Side-chain swaps in a minibinder against an RNA phosphodiesterase

How do you cover a protein surface that is greasy and charged at once? Our target, the RNA 2',3'-cyclic phosphodiesterase from unclassified Candidatus Omnitrophota, presents strands on which aromatic rings lie among histidines, threonines and arginines, with glutamates in the adjoining loops. A binder has to bury the rings while finding partners for the polar groups it takes away from water.

The target sequence is: MRAFIAIELPKEIKNSLSCLQEELKKQNADVKWVDPSNIHLTLKFLGEIEDKKLDKLVDIMQEVAKNNPPFTIGICSLGAFPKIEFPRIIWVGIDRGDKETKKLAKDLEERLFRLDIPKEERNFSSHITIARVKSNLNRIKLTEALKKLEDTWSRKTLEFLVAKITLFKSTLTPKGALYEALKETTLKAI

We start from this helical minibinder of 65 residues: MTKKEKLEIAQEEALNEGSLELEAIMSSFQDENGDDSDESYLKLLEKVKKVNPTYAEKFYKVMFE

Folding the sequences together gives this model.
């Protein structure tokens, strides 16, 4: 099965991100928008895994949860990669909870390596992708909208408690990705 | 599934990889002369290999297996 481990976003956060997407859609750029129901913060991509590893995977998630207490994420920035003038990926960033998110992702990665799940070759980036830009159609209008919304978005106070991590099964269909929560593991305070 | 459908799946899956560079490479395919041909998909694979060799194996399996 294809799987990944992520932090789920509360409905109110997903709704705020959907409103941001709707403002950007007005520019009629050539963009594939992440379905709001699918927006999440990836901690570890697993790819194809054998079903027989599921119990050991869940055990590792429980070990990680014991070592990482709940924390608050603050979503505070709007950006584009490689840069706002030539956007290919539109994302929102994290300030509050960035250190805790990186520690959680690193702890997962180190323990999952014991199951022959490869480590990432690049440093973990705490971001939430909301869109991918497919061409330069209406790029200048999109960039202008991003610059205006960047200022407004940076002043928002969008915070949520991270109290669990979730293992998702990804079923890839012609209509898009279907994500099924297989296991939720609660972060425990020391 | 068609190769085009498999590509859309791989592009969506790249969003879960958590690397902005990989996400951007996958997103730029059509704008960079990508068409529905094995030659174009193999050129994309070579770009993915340079950024993330581990994901390149997963991408190959999606597209060609």
């Amino acid at each position: 099965m294809r799987a990944f481990i992520a932090i789920e976003l509360p409905k109110e956060i997903k709704n705020s991100l959907s409103c941001l997407q709707e403002e950007l859609k007005k520019q009629n750029a050539d963009v594939k928008w992440v379905d709001p129901s699918n927006i999440h913060l990836t901690l570890k991509f697993l790819g194809e895994i054998e079903d027989k590893k599921l119990d050991k995977l869940v055990d590792i998630m429980q070990e990680v949860a014991k070592n990482n207490p709940p924390f608050t994420i603050g979503i505070c920035s709007l950006g584009a990669f490689p840069k706002i003038e030539f956007p290919r990926i539109i994302w929102v960033g994290i300030d509050r909870g960035d250190k805790e998110t990186k520690k959680l992702a690193k702890d997962l990665e180190e323990r999952l390596f014991r199951l022959d799940i490869p480590k990432e070759e690049r440093n973990f980036s705490s971001h939430i992708t909301i869109a991918r830009v497919k061409s330069n159609l209406n790029r200048i209008k999109l960039t202008e909208a991003l610059k205006k919304l960047e200022d407004t978005w940076s002043r928002k106070t969008l915070e949520f408690l991270v109290a669990k991590i979730t293992l998702f099964k990804s079923t890839l269909t012609p209509k898009g990705a279907l994500y099924e929560a297989l296991k939720e593991t609660t972060l425990k305070a020391i | 599934m068609t190769k085009k459908e498999k590509l859309e799946i791989a592009q969506e899956e790249a969003l879960n990889e958590g690397s902005l560079e990989l996400e951007a490479i996958m997103s730029s395919f059509q704008d960079e002369n990508g068409d529905d041909s094995d030659e174009s998909y193999l050129k994309l694979l070579e770009k993915v290999k340079k950024v993330n060799p581990t994901y390149a194996e997963k991408f190959y399996k999606v597209m060609f297996e």

All the structures, and every rise or fall in binding, are computed, and none has been checked by experiment. Each variant is compared with the parent sequence, meaning the best design so far.

We begin with three swaps in the binder, L15→Q, L20→V and E21→M, and predicted affinity is lower. In the parent, L15 on the first helix leans on target R132. On the second helix, L20 nestles among target F81, I89, W91 and H127, and E21 forms a salt bridge with target R122. The variant cannot be placed reliably on the target, and we cannot divide the blame among the swaps.

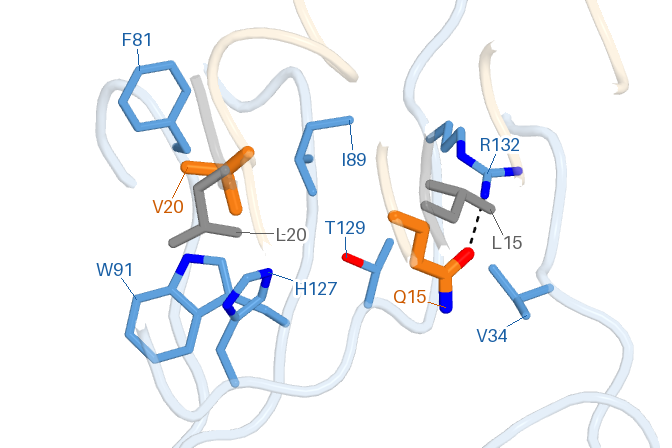
L20→V and L15→Q, with old side chains in gray, new ones in orange, and target residues including F81, W91 and R132 in blue. The close-ups each come from a single predicted structure, whose polar contacts are dashed; the text follows the consensus of the predictions, so the two can differ.

With N16→D, predicted affinity is lower. The parent's asparagine, on the first helix, lies against target F4 and F45 and hydrogen bonds to H40 and Y179. Aspartate has nearly the same shape but trades a hydrogen-bond donor for a charge, which may be costly to bury. There is no trustworthy model of this complex to check that against.

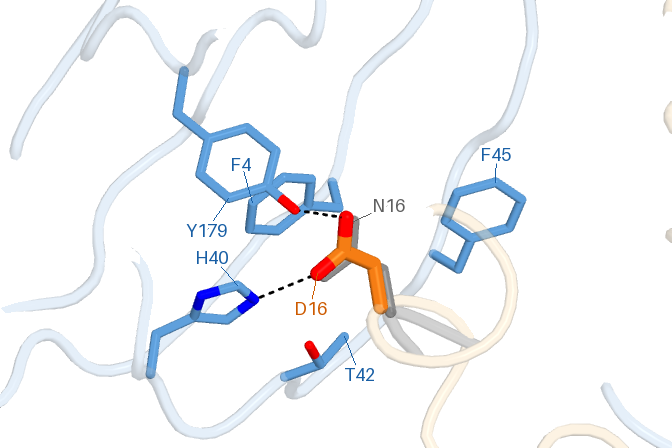
N16→D amid target F4, H40, T42, F45 and Y179.

The swap L20→Y gives much lower predicted affinity. How this variant would sit is uncertain, but the pocket formed by target F81, I89, W91 and H127 plausibly has trouble taking a rigid ring and a hydroxyl in place of leucine.

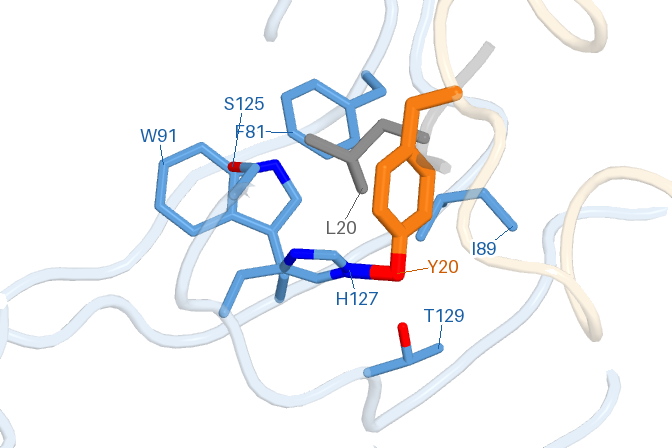
L20→Y with target F81, I89, W91 and H127.

What about L20→V alone? Predicted affinity is much lower, again without a dependable structure. Valine is hydrophobic but a carbon shorter, so it probably cannot reach the pocket walls that leucine touches. The loss is larger than in the triple variant containing the same swap, a warning against simply adding effects together.

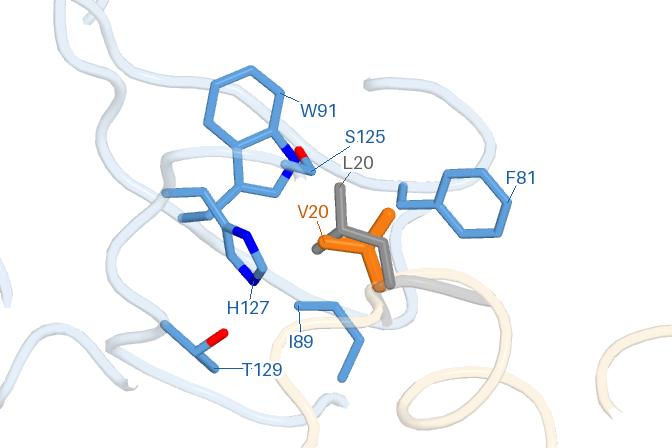
L20→V facing target F81, I89, W91 and H127.

Make the swap L15→E, and predicted affinity comes out lower. You might expect glutamate to pair with target R132, but no reliable arrangement emerges. Arginine also offers a hydrocarbon stem and a flat face, and leucine may be better suited to covering those.

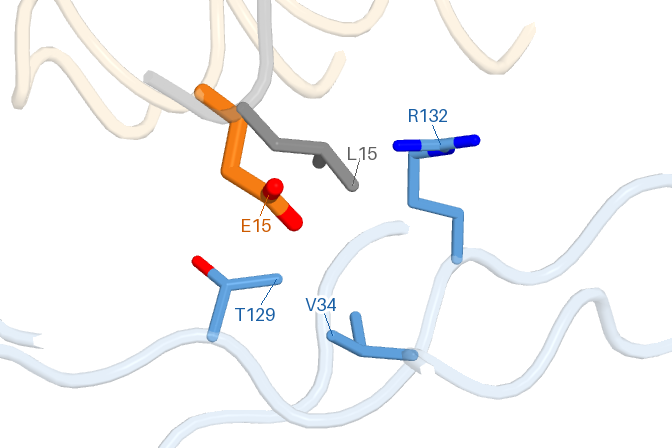
L15→E beside target V34, T129 and R132.

For L20→W, predicted affinity is far lower. The bound geometry is unresolved, though an indole is probably too bulky for leucine's place among target F81, I89 and W91. With both smaller and larger residues losing, this pocket appears to select for shape as well as hydrophobicity.

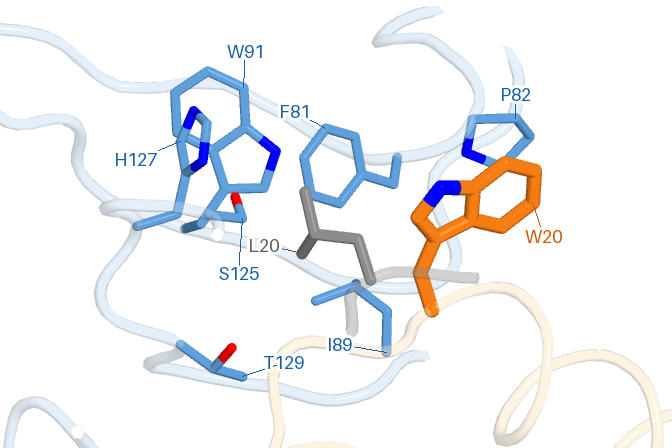
L20→W among target F81, I89, W91 and H127.

The swap I9→M leaves predicted affinity about the same. Both side chains reach from the first helix to target L172, suggesting that this contact accepts a branched or an unbranched hydrophobe. We keep isoleucine.

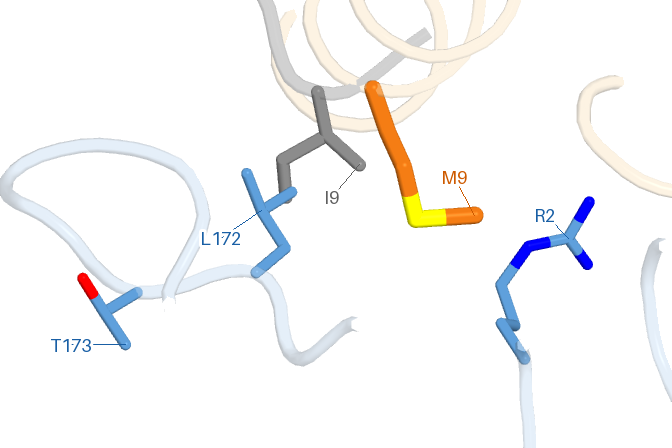
I9→M near target R2, L172 and T173.

With E17→T, predicted affinity is much higher. Glutamate at this first-helix position rests on target F45, but it also brings a negative charge close to target E120. Threonine keeps the ring contact without the charge, so relief of repulsion is a likely contributor. Elsewhere, binder E13 gains contact with target L172 and binder D31 hydrogen bonds to target N136, while binder E12 loses its bond to the backbone of target A177. This variant becomes the parent sequence.

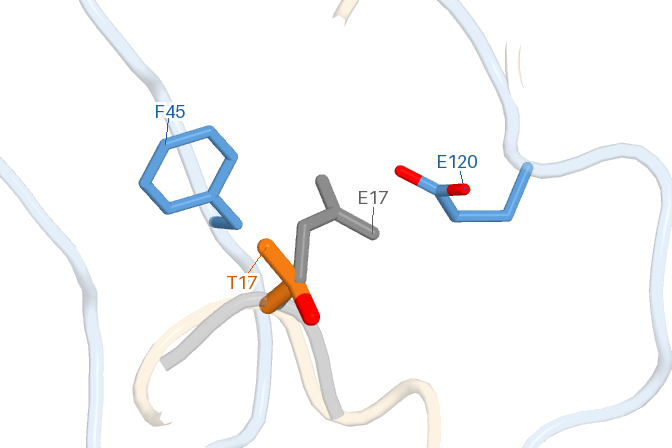
E17→T with target F45 and E120.

Combining N16→E, T17→E and Q30→E makes predicted affinity much lower. Binder E16 keeps asparagine's aromatic neighbors and reaches target R2 and S170, but gives up the hydrogen bond to H40. Binder E17 again sits near the like charge of target E120, and position 30 only grazes target K134 either way. The restored repulsion and the lost bond are both suspects, and a new salt bridge to R2 does not rescue the combination.

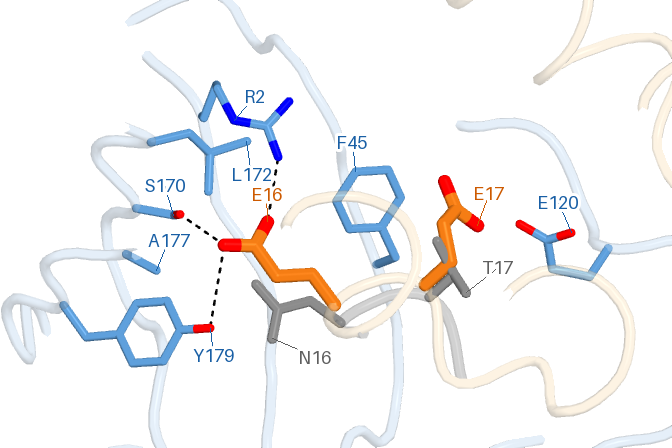
N16→E and T17→E with target R2, F45, E120, S170 and Y179.

Now take E8→R, E12→W and L20→I together: predicted affinity is far lower. In the parent, binder E8 forms salt bridges with target K32 and R132, and binder E12 with R132. The swaps reverse one charge, erase the other, and move the branch point of the side chain that fills the pocket by target W91. Any of these could hurt, and the modelled complex is too uncertain to say which does.

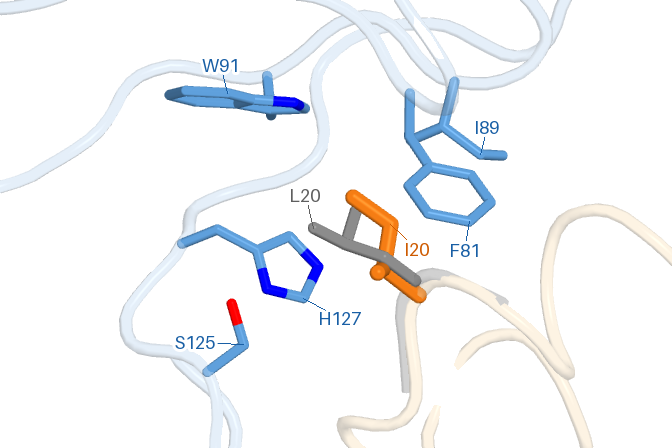
L20→I against target F81, I89, W91 and H127.

The variant carrying N16→D, Q30→R and D31→I has much lower predicted affinity. Binder D16 hydrogen bonds to target S170 and Y179 but no longer to H40. Binder R30 puts a positive charge near target K134, and I31 exchanges polar bonds with target R88 and N136 for nonpolar contact along R88 and V133 to S135. Since N16→D loses by itself in an earlier parent, it probably accounts for some of this drop.

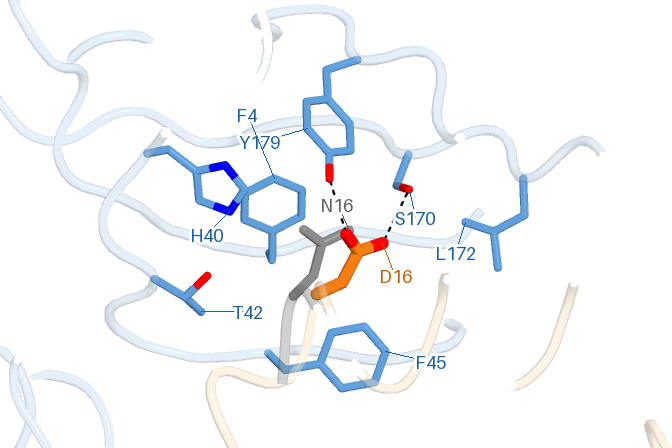
N16→D surrounded by target F4, H40, F45, S170 and Y179.

After N16→H, predicted affinity is far lower. Histidine still touches target F4 and F45 and bonds to Y179, yet the bond to target H40 disappears, as does the salt bridge from binder E21 to target R122. Every replacement at position 16 for which we have contacts loses H40, which suggests that asparagine's small amide has a geometry the others cannot copy.

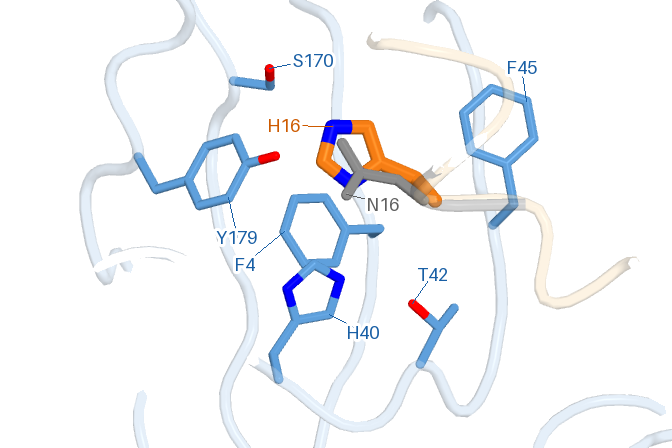
N16→H with target F4, H40, F45 and Y179.

The swap E23→R sends predicted affinity much lower. From the second helix, the parent's glutamate lies against target I89 and hydrogen bonds to H127 and T129. Arginine is longer, positive and unable to accept such bonds. Its size or its charge could be responsible, and no credible placement is available to separate them.

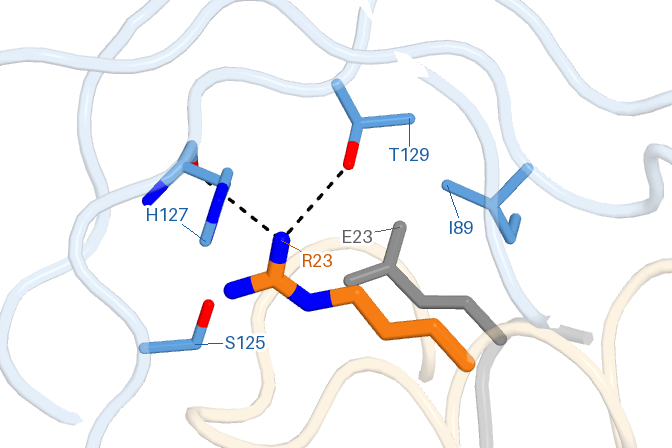
E23→R near target I89, H127 and T129.

For K58→S, predicted affinity is higher. Lysine on the fourth helix touches target G47, whereas serine hydrogen bonds to target R2. A small neutral hydroxyl is plausibly a better neighbor for arginine, and it may let this helix settle differently: binder T54 now meets target F45, and binder K61 pairs with target E48. We carry S58 forward alongside T17.

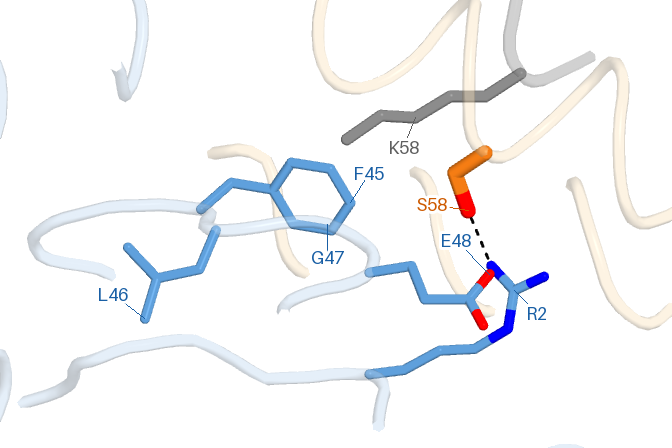
K58→S with target R2, F45, G47 and E48.

Try T17→Q, and predicted affinity is lower. Both residues are neutral and both touch target F45, so the direct contacts do not explain the difference. Nearby, binder E13 slips off target L172 and binder N16 loses its packing against target Y179, although binder E12 gains contacts. Perhaps position 17 needs to be compact as well as uncharged.

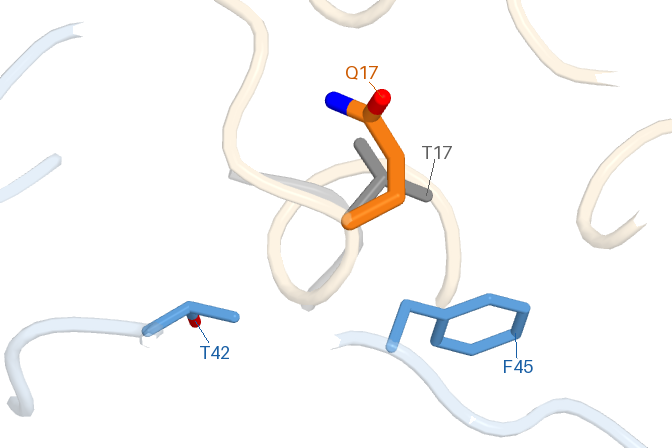
T17→Q beside target T42 and F45.

With E23→L, predicted affinity is essentially unchanged. Leucine gives up the hydrogen bonds to target H127 and T129 and instead lies against I89 and T129. Nonpolar contact, with no charge to strip of water, may compensate for those bonds. Their loss alone is therefore unlikely to explain the arginine result. The parent keeps E23.

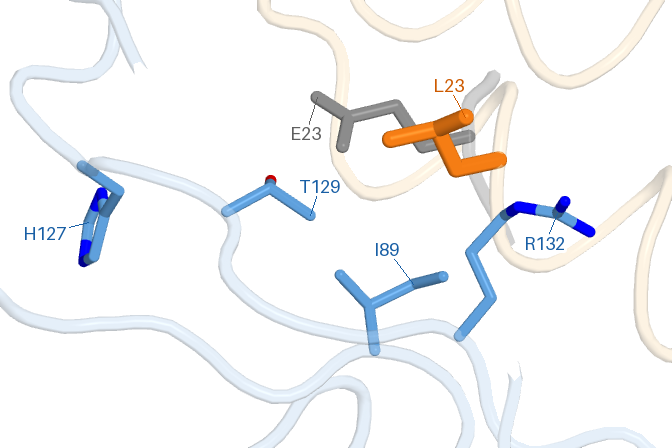
E23→L facing target I89, H127 and T129.

Together, E12→D, Q30→E and D31→I give higher predicted affinity. Binder E12 only brushes target K32 and R132 in this parent, while the shorter aspartate forms salt bridges with both. On the second helix, I31 loses the salt bridge to target R88 but lies along R88, K134 and S135. Position 30 has no lasting contact before or after. Positions 12 and 31 look the likelier contributors, though neither is tested alone, and all three swaps enter the parent sequence.

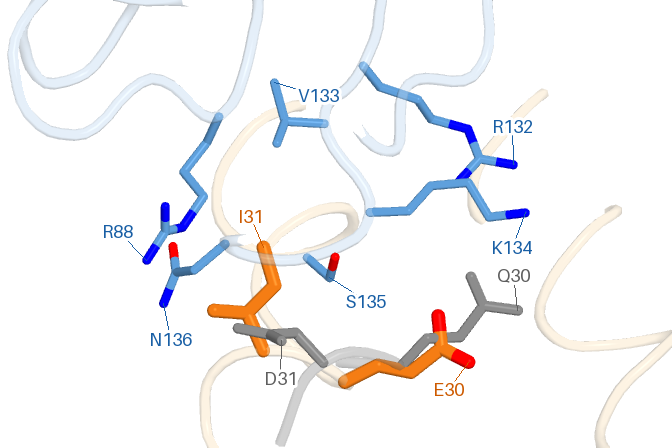
D31→I and Q30→E with target R88, K134, S135 and N136.

The swap I9→R yields about the same predicted affinity. Arginine keeps isoleucine's contacts with target L172 and T173 and adds hydrogen bonds to the backbone of T173 and P174. However, it approaches the positive charge of target K32, and binder E8 loses its salt bridges to target R132 and K134. The gains and losses may cancel, and I9 stays.

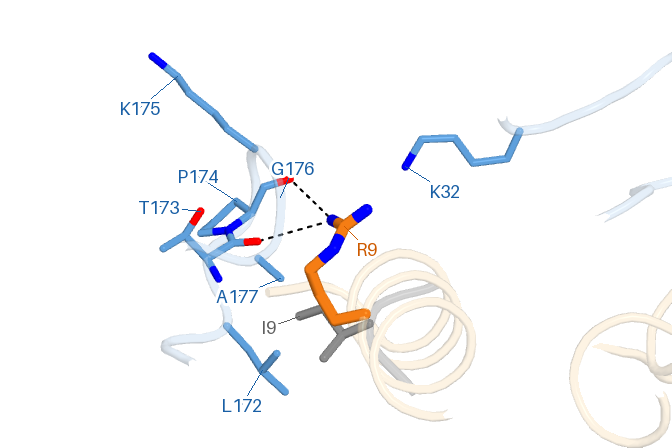
I9→R alongside target K32, L172, T173 and P174.

The best design overall carries E12→D, E17→T, Q30→E, D31→I and K58→S. Its predicted affinity is much higher than that of the start, and its interface is modelled with confidence.

Its sequence is: MTKKEKLEIAQDEALNTGSLELEAIMSSFEIENGDDSDESYLKLLEKVKKVNPTYAESFYKVMFE

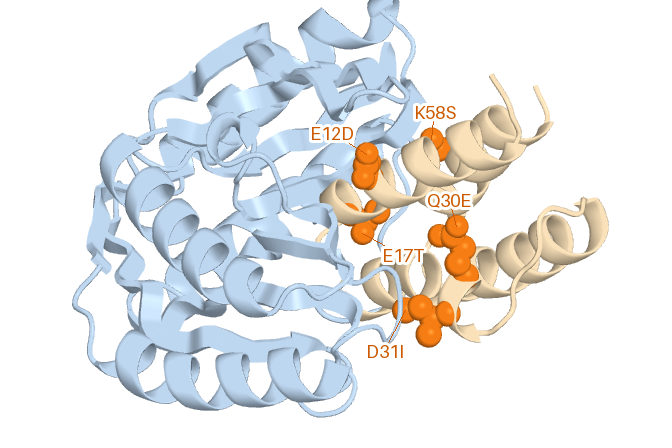
The whole final complex, with the target pale blue, the binder pale orange, and side chains that differ from the start as orange spheres.

So what does this target want from a binder? The predictions favor two closely fitted anchors: leucine at position 20, in the pocket of target F81, I89, W91 and H127, and asparagine at position 16, bonded to target H40 and Y179. They argue against valine or a large ring at 20, and against an acid or histidine at 16. Next door, they prefer a compact, neutral threonine at 17, which covers target F45 without repelling E120, and leucine over glutamate at 15.

Around that core, the predictions favor serine at binder position 58, facing target R2. With less direct evidence, they support acids at 8 and 12 near target K32, R132 and K134, and isoleucine at 31 along the target's K134 loop. Binder position 9 accepts isoleucine, methionine or arginine, while position 23 takes glutamate or leucine, with arginine best avoided. Keep the shapes of the two anchors, then match the size and charge of the surrounding side chains to the target residues they face.